# A nanobody against a clostridial eL8/eL30/eS12/Gadd45 domain

A glutamine on one helix marked the site studied here, with an asparagine a turn away and a hydrophobic strand alongside. The target was a ribosomal protein eL8/eL30/eS12/Gadd45 domain-containing protein from Clostridia, and the binder was a nanobody. All structures and binding effects were computed, not measured, and may be mistaken.

Target sequence: MKNKILNLLGLATRAGNIVAGNNACENALKMKKIKMLVISEEASEKTKKNYKFYADKYNIPIIFIGTIEELSKVIGQKNKAIIGIKDINIVKGIQKLINGGEAIG

Starting nanobody: QVQLVESGGGLVQAGGSLRLSCAASGYTSGIFNMGWYRQAPGKERELVAGILGIGGDTYYADSVKGRFTISRDNAKNTVYLQMNSLKPEDTAVYYCAAKVLTGSVRTYWGQGTQVTVSS

The predicted pose of the binder on its target:
Amino acid sequence: MKNKILNLLGLATRAGNIVAGNNACENALKMKKIKMLVISEEASEKTKKNYKFYADKYNIPIIFIGTIEELSKVIGQKNKAIIGIKDINIVKGIQKLINGGEAIG
Amino acid sequence: QVQLVESGGGLVQAGGSLRLSCAASGYTSGIFNMGWYRQAPGKERELVAGILGIGGDTYYADSVKGRFTISRDNAKNTVYLQMNSLKPEDTAVYYCAAKVLTGSVRTYWGQGTQVTVSS
């Protein structure tokens, strides 16, 4: 499951449908461009708390998954704990994977 | 804590229909997926049908497409599984599940309801 979600993040990245890092994600949230937040399990508790608050405020799902290294690698960046997904179809695929289904269907 | 209670299982002849219900209680807010899973003797638990928390899209295992329909009544916090054209292969314990997407993914399971399809 984790590896399949990471693969979807890689696909979203190649399609230009992600933002990464605190400042970019806060700006994209204000512009209501983010449809899901993906936060590293290694993020600080303060960061997790702040982004849970944002997810609730903007009514979007949030998951904690993977290490900073794992997330950074699949998006082709370094030291990124915070990822916003802009494409609803990728979000639907992630939800299906979490439920034990297929990402496409 | 979320509590899930399934009902509607039973014995039915092949070709028949059943409607399962899953009432959710004890939760307040959050975005969550709802789904039905089943486990037949000697097999792993498998997804049958789900409703996405975001988008509300429904999706089905290939083995039940066209025969089963999942639906949700948000006012009652209840999810239904309408099972038509039942086959002996559908015999299993059916479980309702809720997966909460507010950080760590938490899964809440019902106790299960037996569905037995006789030939």
């Amino acid at each position: 499951m984790k590896n399949k979600i990471l693969n979807l993040l890689g696909l979203a990245t190649r399609a230009g449908n992600i933002v990464a890092g605190n400042n970019a994600c806060e700006n994209a949230l204000k512009m209501k461009k983010i449809k899901m937040l993906v936060i590293s399990e290694e993020a600080s508790e303060k960061t997790k708390k702040n982004y849970k608050f944002y997810a609730d405020k903007y009514n979007i799902p949030i998951i904690f998954i993977g290490t900073i290294e794992e997330l950074s690698k699949v998006i082709g960046q370094k030291n990124k704990a915070i990822i916003g997904i802009k494409d609803i179809n990728i979000v639907k695929g992630i939800q299906k994977l979490i439920n034990g289904g297929e990402a496409i269907g | 804590q979320v509590q899930l209670v399934e009902s509607g299982g039973g014995l039915v002849q092949a070709g028949g229909s059943l409607r399962l219900s899953c009432a959710a209680s004890g939760y307040t807010s959050g975005i969550f997926n709802m789904g039905w899973y089943r486990q037949a003797p000697g097999k792993e638990r498998e997804l049958v049908a789900g409703i996405l928390g975001i988008g509300g899209d429904t999706y089905y295992a290939d083995s039940v497409k066209g025969r089963f329909t999942i639906s949700r009544d948000n006012a009652k916090n209840t999810v239904y599984l309408q099972m038509n054209s039942l086959k002996p292969e559908d015999t299993a314990v059916y479980y309702c599940a809720a997966k909460v997407l507010t950080g760590s993914v938490r899964t809440y399971w019902g106790q299960g309801t037996q569905v037995t399809v006789s030939s």

Numbering is sequential along each chain and follows no antibody scheme. In the starting model, the glutamine, target Q95, hydrogen-bonded to the backbone of binder G53 and I54 in CDR2. The asparagine, target N99, bonded to binder N33, Y37 and Y59, while the CDR3 backbone paired with the strand at target I62 and F64. Each variant was built on and compared with the best design so far, called the reference.

## F32→N + L52→Y

F32→N + L52→Y, in CDR1 and CDR2, was predicted to favor binding. The leucine had rested against target K92, Q95 and K96, whereas the tyrosine covered Q95, K96 and N99. Binder position 32 made no lasting contact in either form. The pose shifted, pairing the backbone of binder S29 with target I62 and releasing the bond from binder Y37. The broad ring may have suited the helix surface, but neither mutation was tested alone. Both were carried forward.

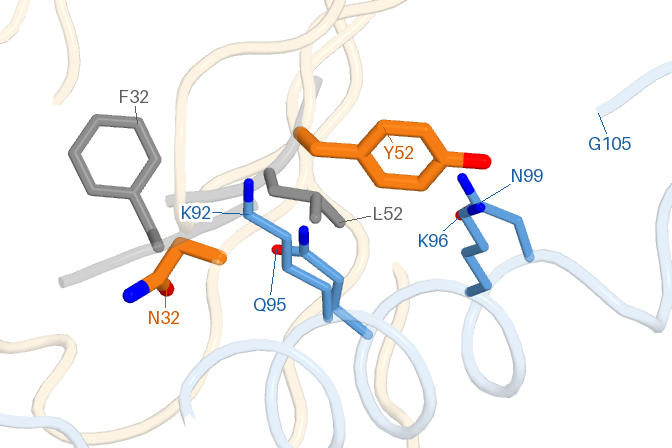
L52→Y and F32→N near target K92, Q95, K96 and N99, with old side chains gray, new ones orange and target residues blue. Throughout, dashed lines are the polar contacts of just the one model drawn; some don't hold up in repeat predictions, and the text doesn't count them.

## I31→W + G103→I

For I31→W + G103→I, the computed call was much worse. Binder I31 in CDR1 had only grazed target P61, as G103 in CDR3 had grazed target F64. The variant could not be placed reliably, so crowding of the strand by the larger side chains remained a conjecture.

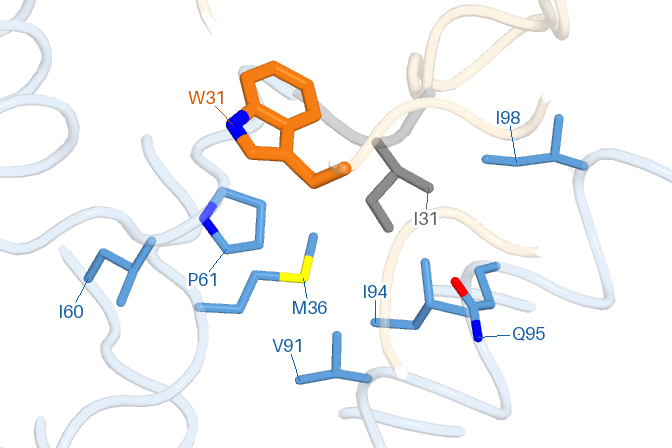
I31→W, overlaid on the reference pose, near target M36, I60, P61 and Q95.

## Y52→W + L101→F

When Y52→W + L101→F was introduced, the modelled complex was weaker. The nanobody sat differently: its position 52 left the Q95 helix for target K52 and I62, and its CDR3 position 101 exchanged target I63 and I98 for A55. The larger rings may together have fitted the earlier arrangement poorly.

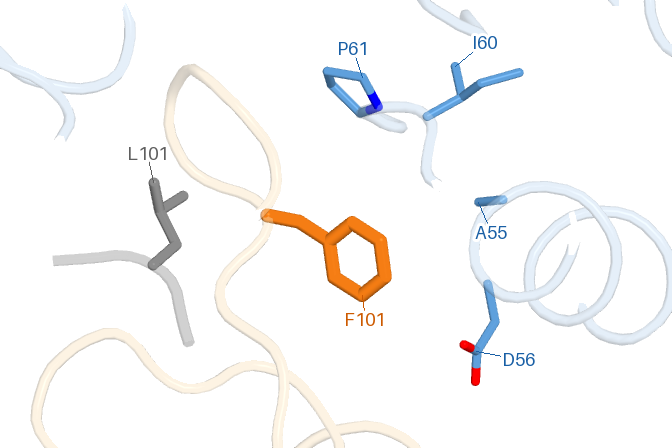
L101→F near target A55, D56, I60 and P61, with the reference overlaid on the variant's pose.

## G53→F + T102→I

The predicted effect of G53→F + T102→I, judged against the reference, was an improvement. In CDR2, F53 kept the glycine's backbone bond to target Q95. In CDR3, I102 settled against target F64, which threonine had only brushed, plausibly because a nonpolar side chain better matched the ring. Binder N32 also gained a hydrogen bond to the backbone of target Q95. Both mutations entered the reference, their separate contributions unknown.

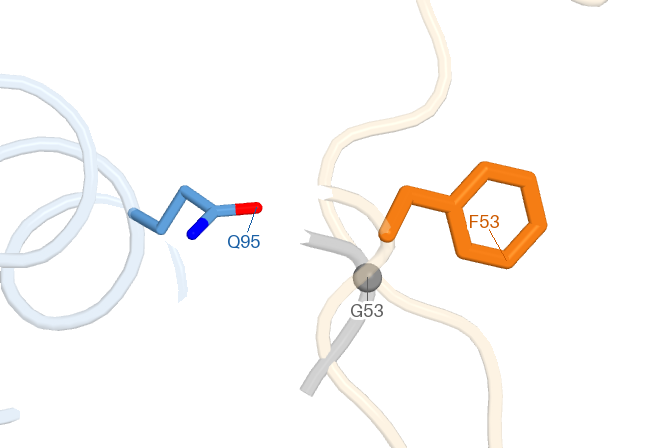
G53→F beside target Q95.

## N32→Y + I54→Q

The binder bearing N32→Y + I54→Q was expected to engage the target far less tightly than the reference. Both original residues had bonded to target Q95, and I54 had also nestled among target P61, I88 and V91. The variant adopted another pose, in which neither replacement held a contact. A polar amide was probably ill suited to that hydrophobic patch, although the tyrosine may have shared the blame.

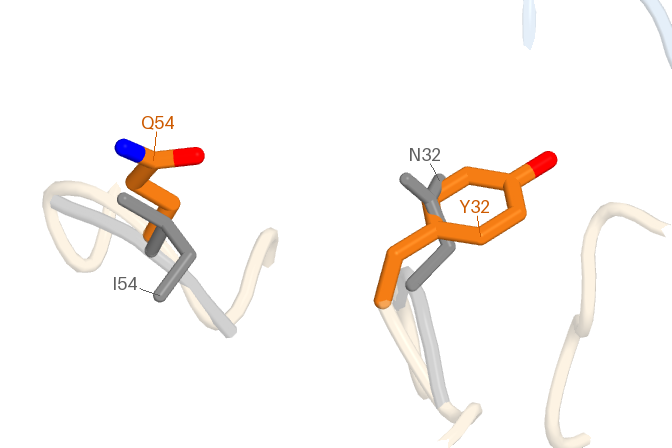
I54→Q and N32→Y, with the reference overlaid on the variant's pose.

## K99→L + V105→D

K99→L + V105→D, within CDR3, strongly disfavored predicted binding. Leucine could not keep the lysine's hydrogen bond to target N99, and aspartate scarcely reached target I98, where valine had packed. The pose shifted, and binder Y27 and S29 lost packing too. A charge beside a hydrophobic residue was one likely cost.

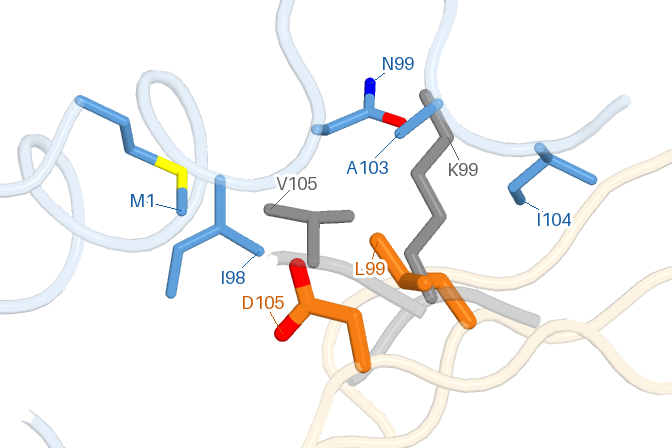
K99→L and V105→D near target M1, I98, N99 and I104.

## N33→K + L101→Y

The prediction for N33→K + L101→Y was far worse. Binder N33 in CDR1 had bonded to target N99, while L101 had lain against target I63, I65 and I98 and paired its backbone with target F64. No dependable pose emerged. A long, charged side chain and a bulky phenol may each have disturbed a close fit.

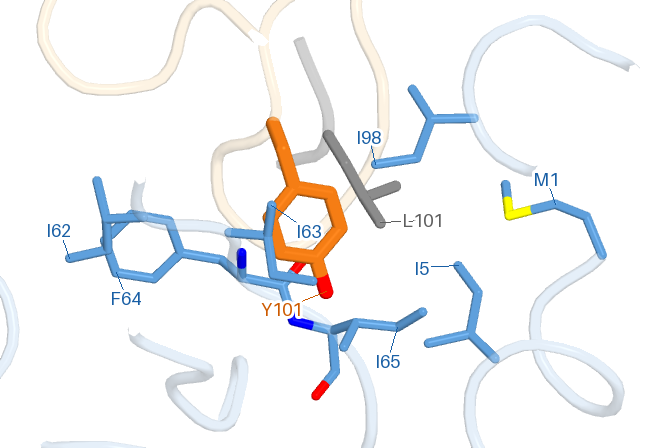
L101→Y, overlaid on the reference pose, near target I63, F64, I65 and I98.

## K99→D + V105→Y

With K99→D + V105→Y in place, the computed complex was much weaker. The short aspartate lost the lysine's bond to target N99. Tyrosine touched target M1 as well as I98, but binder L101 slipped off target I65. Loss of the lysine might explain both this result and the earlier one at these positions, though V105 changed each time.

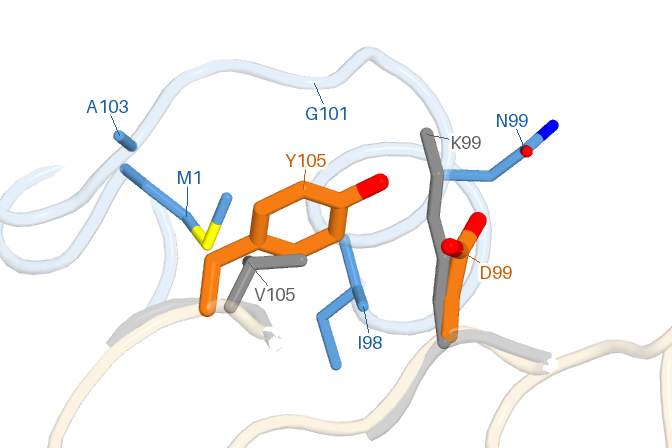
V105→Y and K99→D near target M1, I98 and N99.

## N32→F + Y52→T

Judged against the reference, N32→F + Y52→T reduced predicted binding. Phenylalanine added packing on target M36, P61 and I63 but gave up the bond to the Q95 backbone. Threonine retained only target Q95 from the tyrosine's footprint, and binder positions 52, 59 and 99 all lost their bonds to target N99. The added hydrophobic contact apparently did not repay these losses.

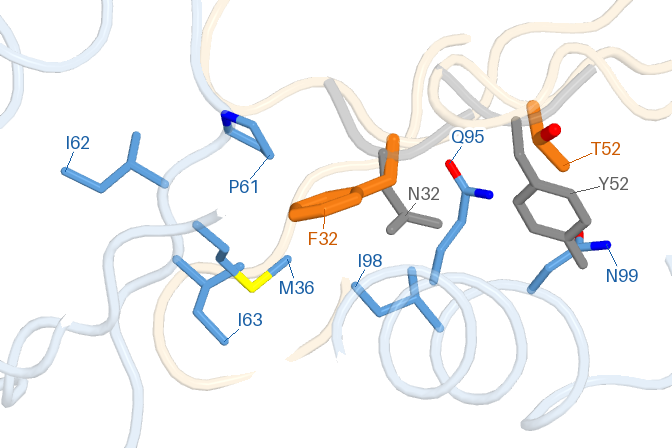
N32→F and Y52→T near target M36, P61, I63, Q95 and N99.

## N32→Y + L101→F

The binder carrying N32→Y + L101→F was predicted to hold the target much less tightly than the reference. Rings replaced the small amide at target Q95 and the leucine among the target's isoleucines. Excess bulk was a reasonable suspicion, but the model offered no trustworthy pose to confirm it.

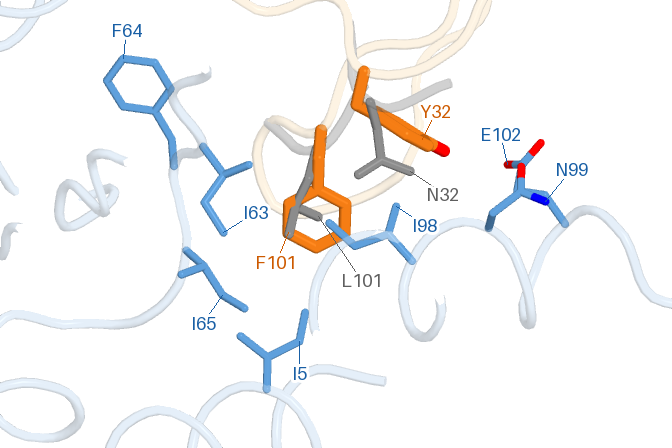
L101→F and N32→Y with target I63, F64, I65, I98 and N99.

## F53→S + L101→P

F53→S + L101→P, in the binding loops, heavily disfavored binding in the model, and the pose was left unresolved. Both original residues had made backbone bonds, F53 to target Q95 and L101 to target F64. Proline lacks an amide hydrogen and restricts the backbone, so it may have disrupted pairing with the strand.

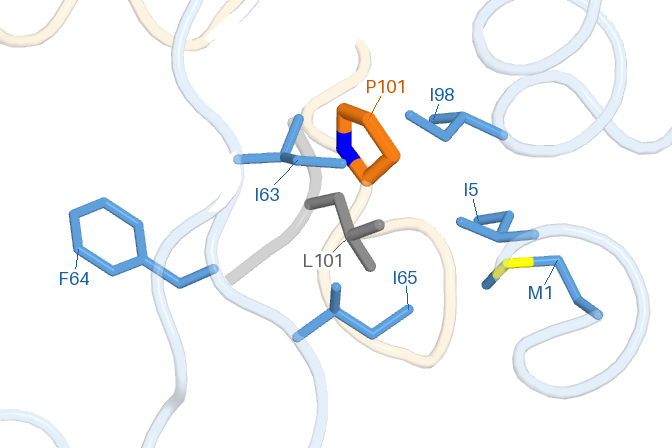
L101→P, overlaid on the reference pose, near target I63, F64, I65 and I98.

## G30→Y + Y59→W

For G30→Y + Y59→W, the computed call was no appreciable difference. In CDR1, where glycine had skimmed target I62, tyrosine bonded to target K52 and packed against K52, I62 and F64. In CDR2, tryptophan replaced a hydrogen bond to target N99 with packing, and binder Y27 lost its hold on target I62. Gains and losses may have cancelled, and the reference was retained.

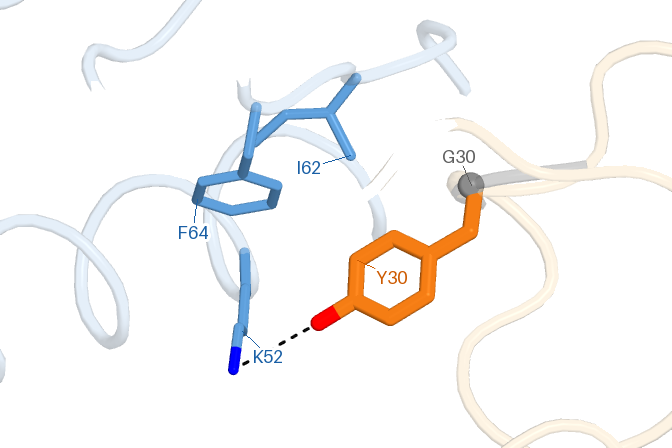
G30→Y beside target K52, I62 and F64.

## N32→Y + Y52→R

When N32→Y + Y52→R was introduced, the predicted complex was far weaker and had no well-defined geometry. The original pair had covered target Q95, K96, I98 and N99. Arginine would bring positive charge close to the helix's lysines, but tyrosine at binder position 32 was equally suspect, having accompanied large losses before.

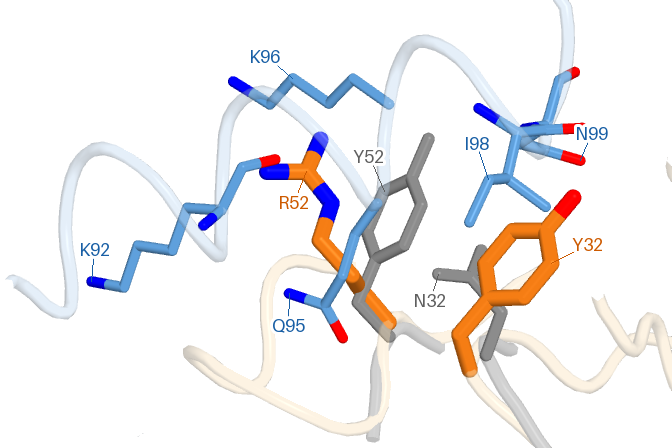
Y52→R and N32→Y, overlaid on the reference pose, near target K92, Q95, K96 and N99.

## Y52→F + L101→F

The effect of Y52→F + L101→F on modelled binding was a reduction. Binder F52 preserved the packing along the helix but, lacking a hydroxyl, lost the bond to target N99. Binder F101 kept the leucine's contacts and added target M1 and I5. The missing bond, or strain from the larger residue, may have outweighed the extra contact.

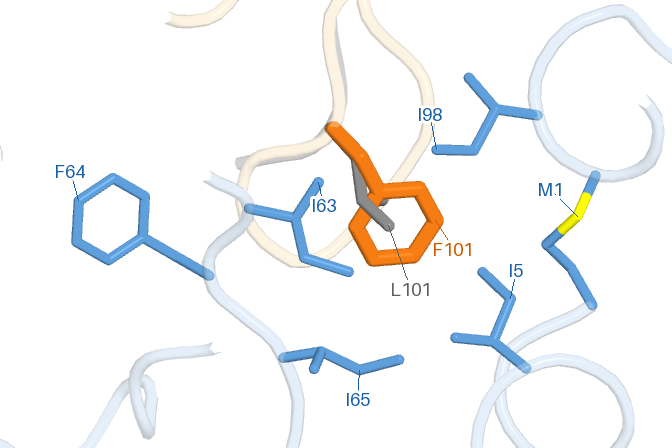
L101→F among target M1, I5, I63, F64, I65 and I98.

## Y27→R + V105→A

The binder bearing Y27→R + V105→A was predicted to engage the target more tightly than the reference. In CDR1, tyrosine had packed against target K52 and I62, whereas arginine only grazed K52 and D56. Alanine likewise kept little of the valine's contact with target I98.

These local contacts did not explain the gain, which may have come from a shift in pose. Binder D57 formed a salt bridge with target K92, and binder S29 moved from target A55 and I62 to D56 and N59. Both mutations were carried forward.

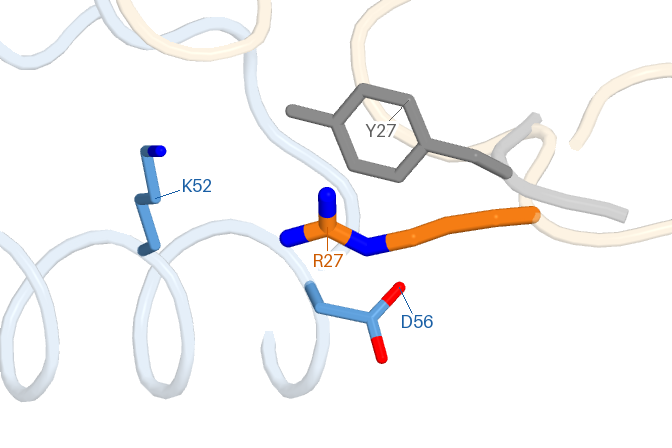
Y27→R near target K52 and D56, with the previous reference overlaid on the variant's pose.

## Y52→I + Y59→H

Y52→I + Y59→H, within CDR2, was computed to disfavor binding severely. Both tyrosines had hydrogen-bonded to target N99, and Y52 had also lain across target Q95 and K96. The variant had no reliable placement. Isoleucine's side chain cannot make such a bond, and histidine may have been too short.

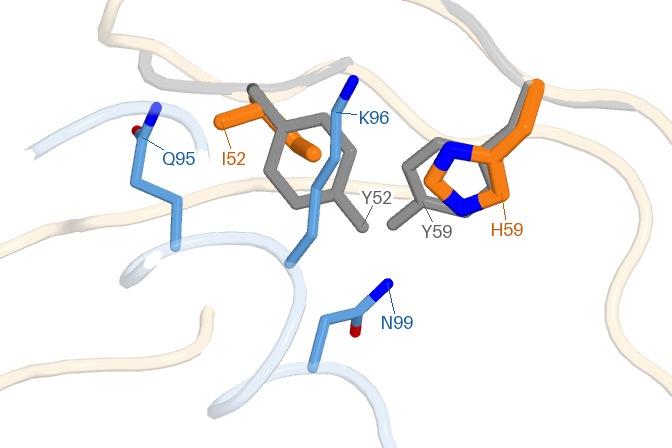
Y52→I and Y59→H, overlaid on the reference pose, near target Q95, K96 and N99.

## T28→V + G103→T

The predicted verdict on T28→V + G103→T was much worse, with the pose uncertain. Binder T28 in CDR1 had made no persistent contact, but the G103 backbone had paired with target I62 and F64. As with isoleucine earlier, a branched side chain here may have kept CDR3 from approaching the strand.

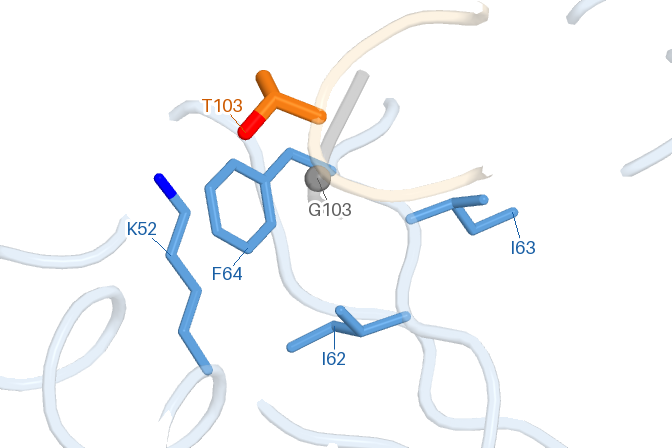
G103→T, overlaid on the reference pose, near target K52, I62, I63 and F64.

## S29→T + G30→D

Introducing S29→T + G30→D into CDR1 made the modelled complex far weaker. Serine had bonded to target D56, and glycine had lightly touched target N59, I60 and P61. No convincing pose was found. Added bulk, or repulsion between the new aspartate and target D56, could have been responsible.

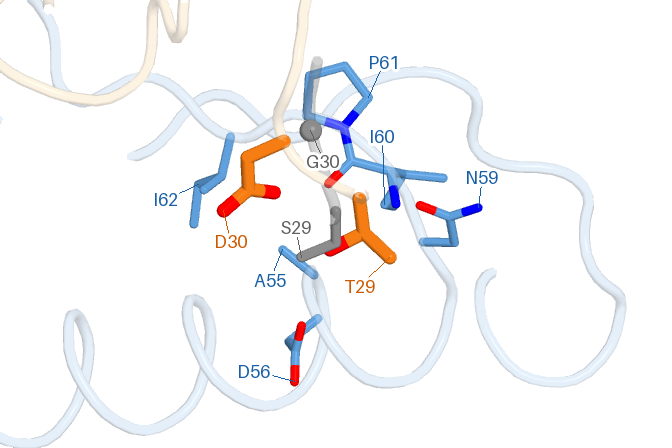
S29→T and G30→D, overlaid on the reference pose, near target D56, N59, I60 and P61.

## S29→R + D57→Y

The expected effect of S29→R + D57→Y, relative to the reference, was a large reduction in binding. The nanobody docked differently, with R29 against target N99 instead of D56, and Y57 bonded to target E45 and resting on K48 and F64. Losing the CDR2 aspartate's salt bridges to target K92 and K96 may have helped to unseat it.

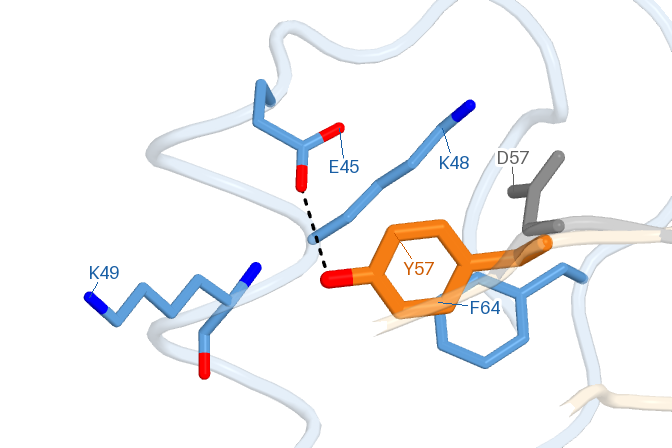
D57→Y near target E45, K48, K49 and F64, with the reference overlaid on the variant's pose.

## The final design

The best design combined Y27→R + F32→N + L52→Y + G53→F + T102→I + V105→A. It was predicted to bind far better than the starting nanobody, and its interface was modelled with confidence.

Final nanobody: QVQLVESGGGLVQAGGSLRLSCAASGRTSGINNMGWYRQAPGKERELVAGIYFIGGDTYYADSVKGRFTISRDNAKNTVYLQMNSLKPEDTAVYYCAAKVLIGSARTYWGQGTQVTVSS

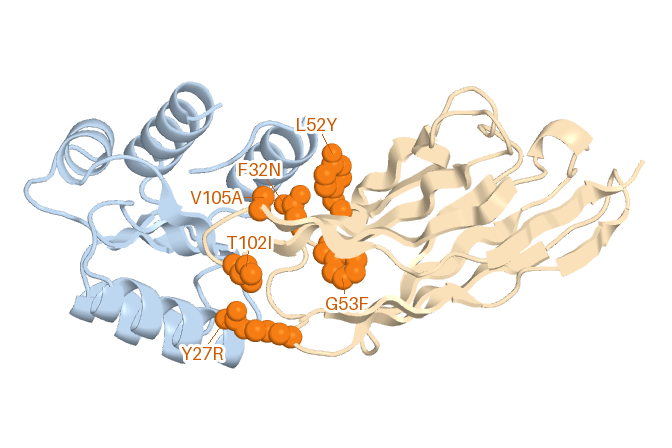
The whole final complex, with the target pale blue, the binder pale orange and side chains that differ from the start as orange spheres.

## What the target wants from a binder

Along the target's Q95 helix, the predictions favored well-placed polar groups. These were a small amide at binder position 32 for the Q95 backbone, asparagine at 33 and tyrosines at 52 and 59 for target N99, and an acid at 57 facing target K92 and K96. Lysine at binder position 99, beside target I98, was also preferred.

Between helix and strand, they favored medium-sized aliphatic side chains: binder I54 against target P61, I88 and V91, and binder L101 against target P61, I63 and I98. Glycine at binder position 103 suited backbone pairing with target I62 and F64, and serine at 29 suited target D56.

The predictions disfavored variants with aromatic rings at binder positions 32 or 101, proline at 101, branched residues at 103, or a polar replacement at 54, as well as those that replaced tyrosine 52. Because mutations came in pairs, each preference is an inference. Overall, preserving the hydrogen bonds and close fit was favored over simply adding contact area.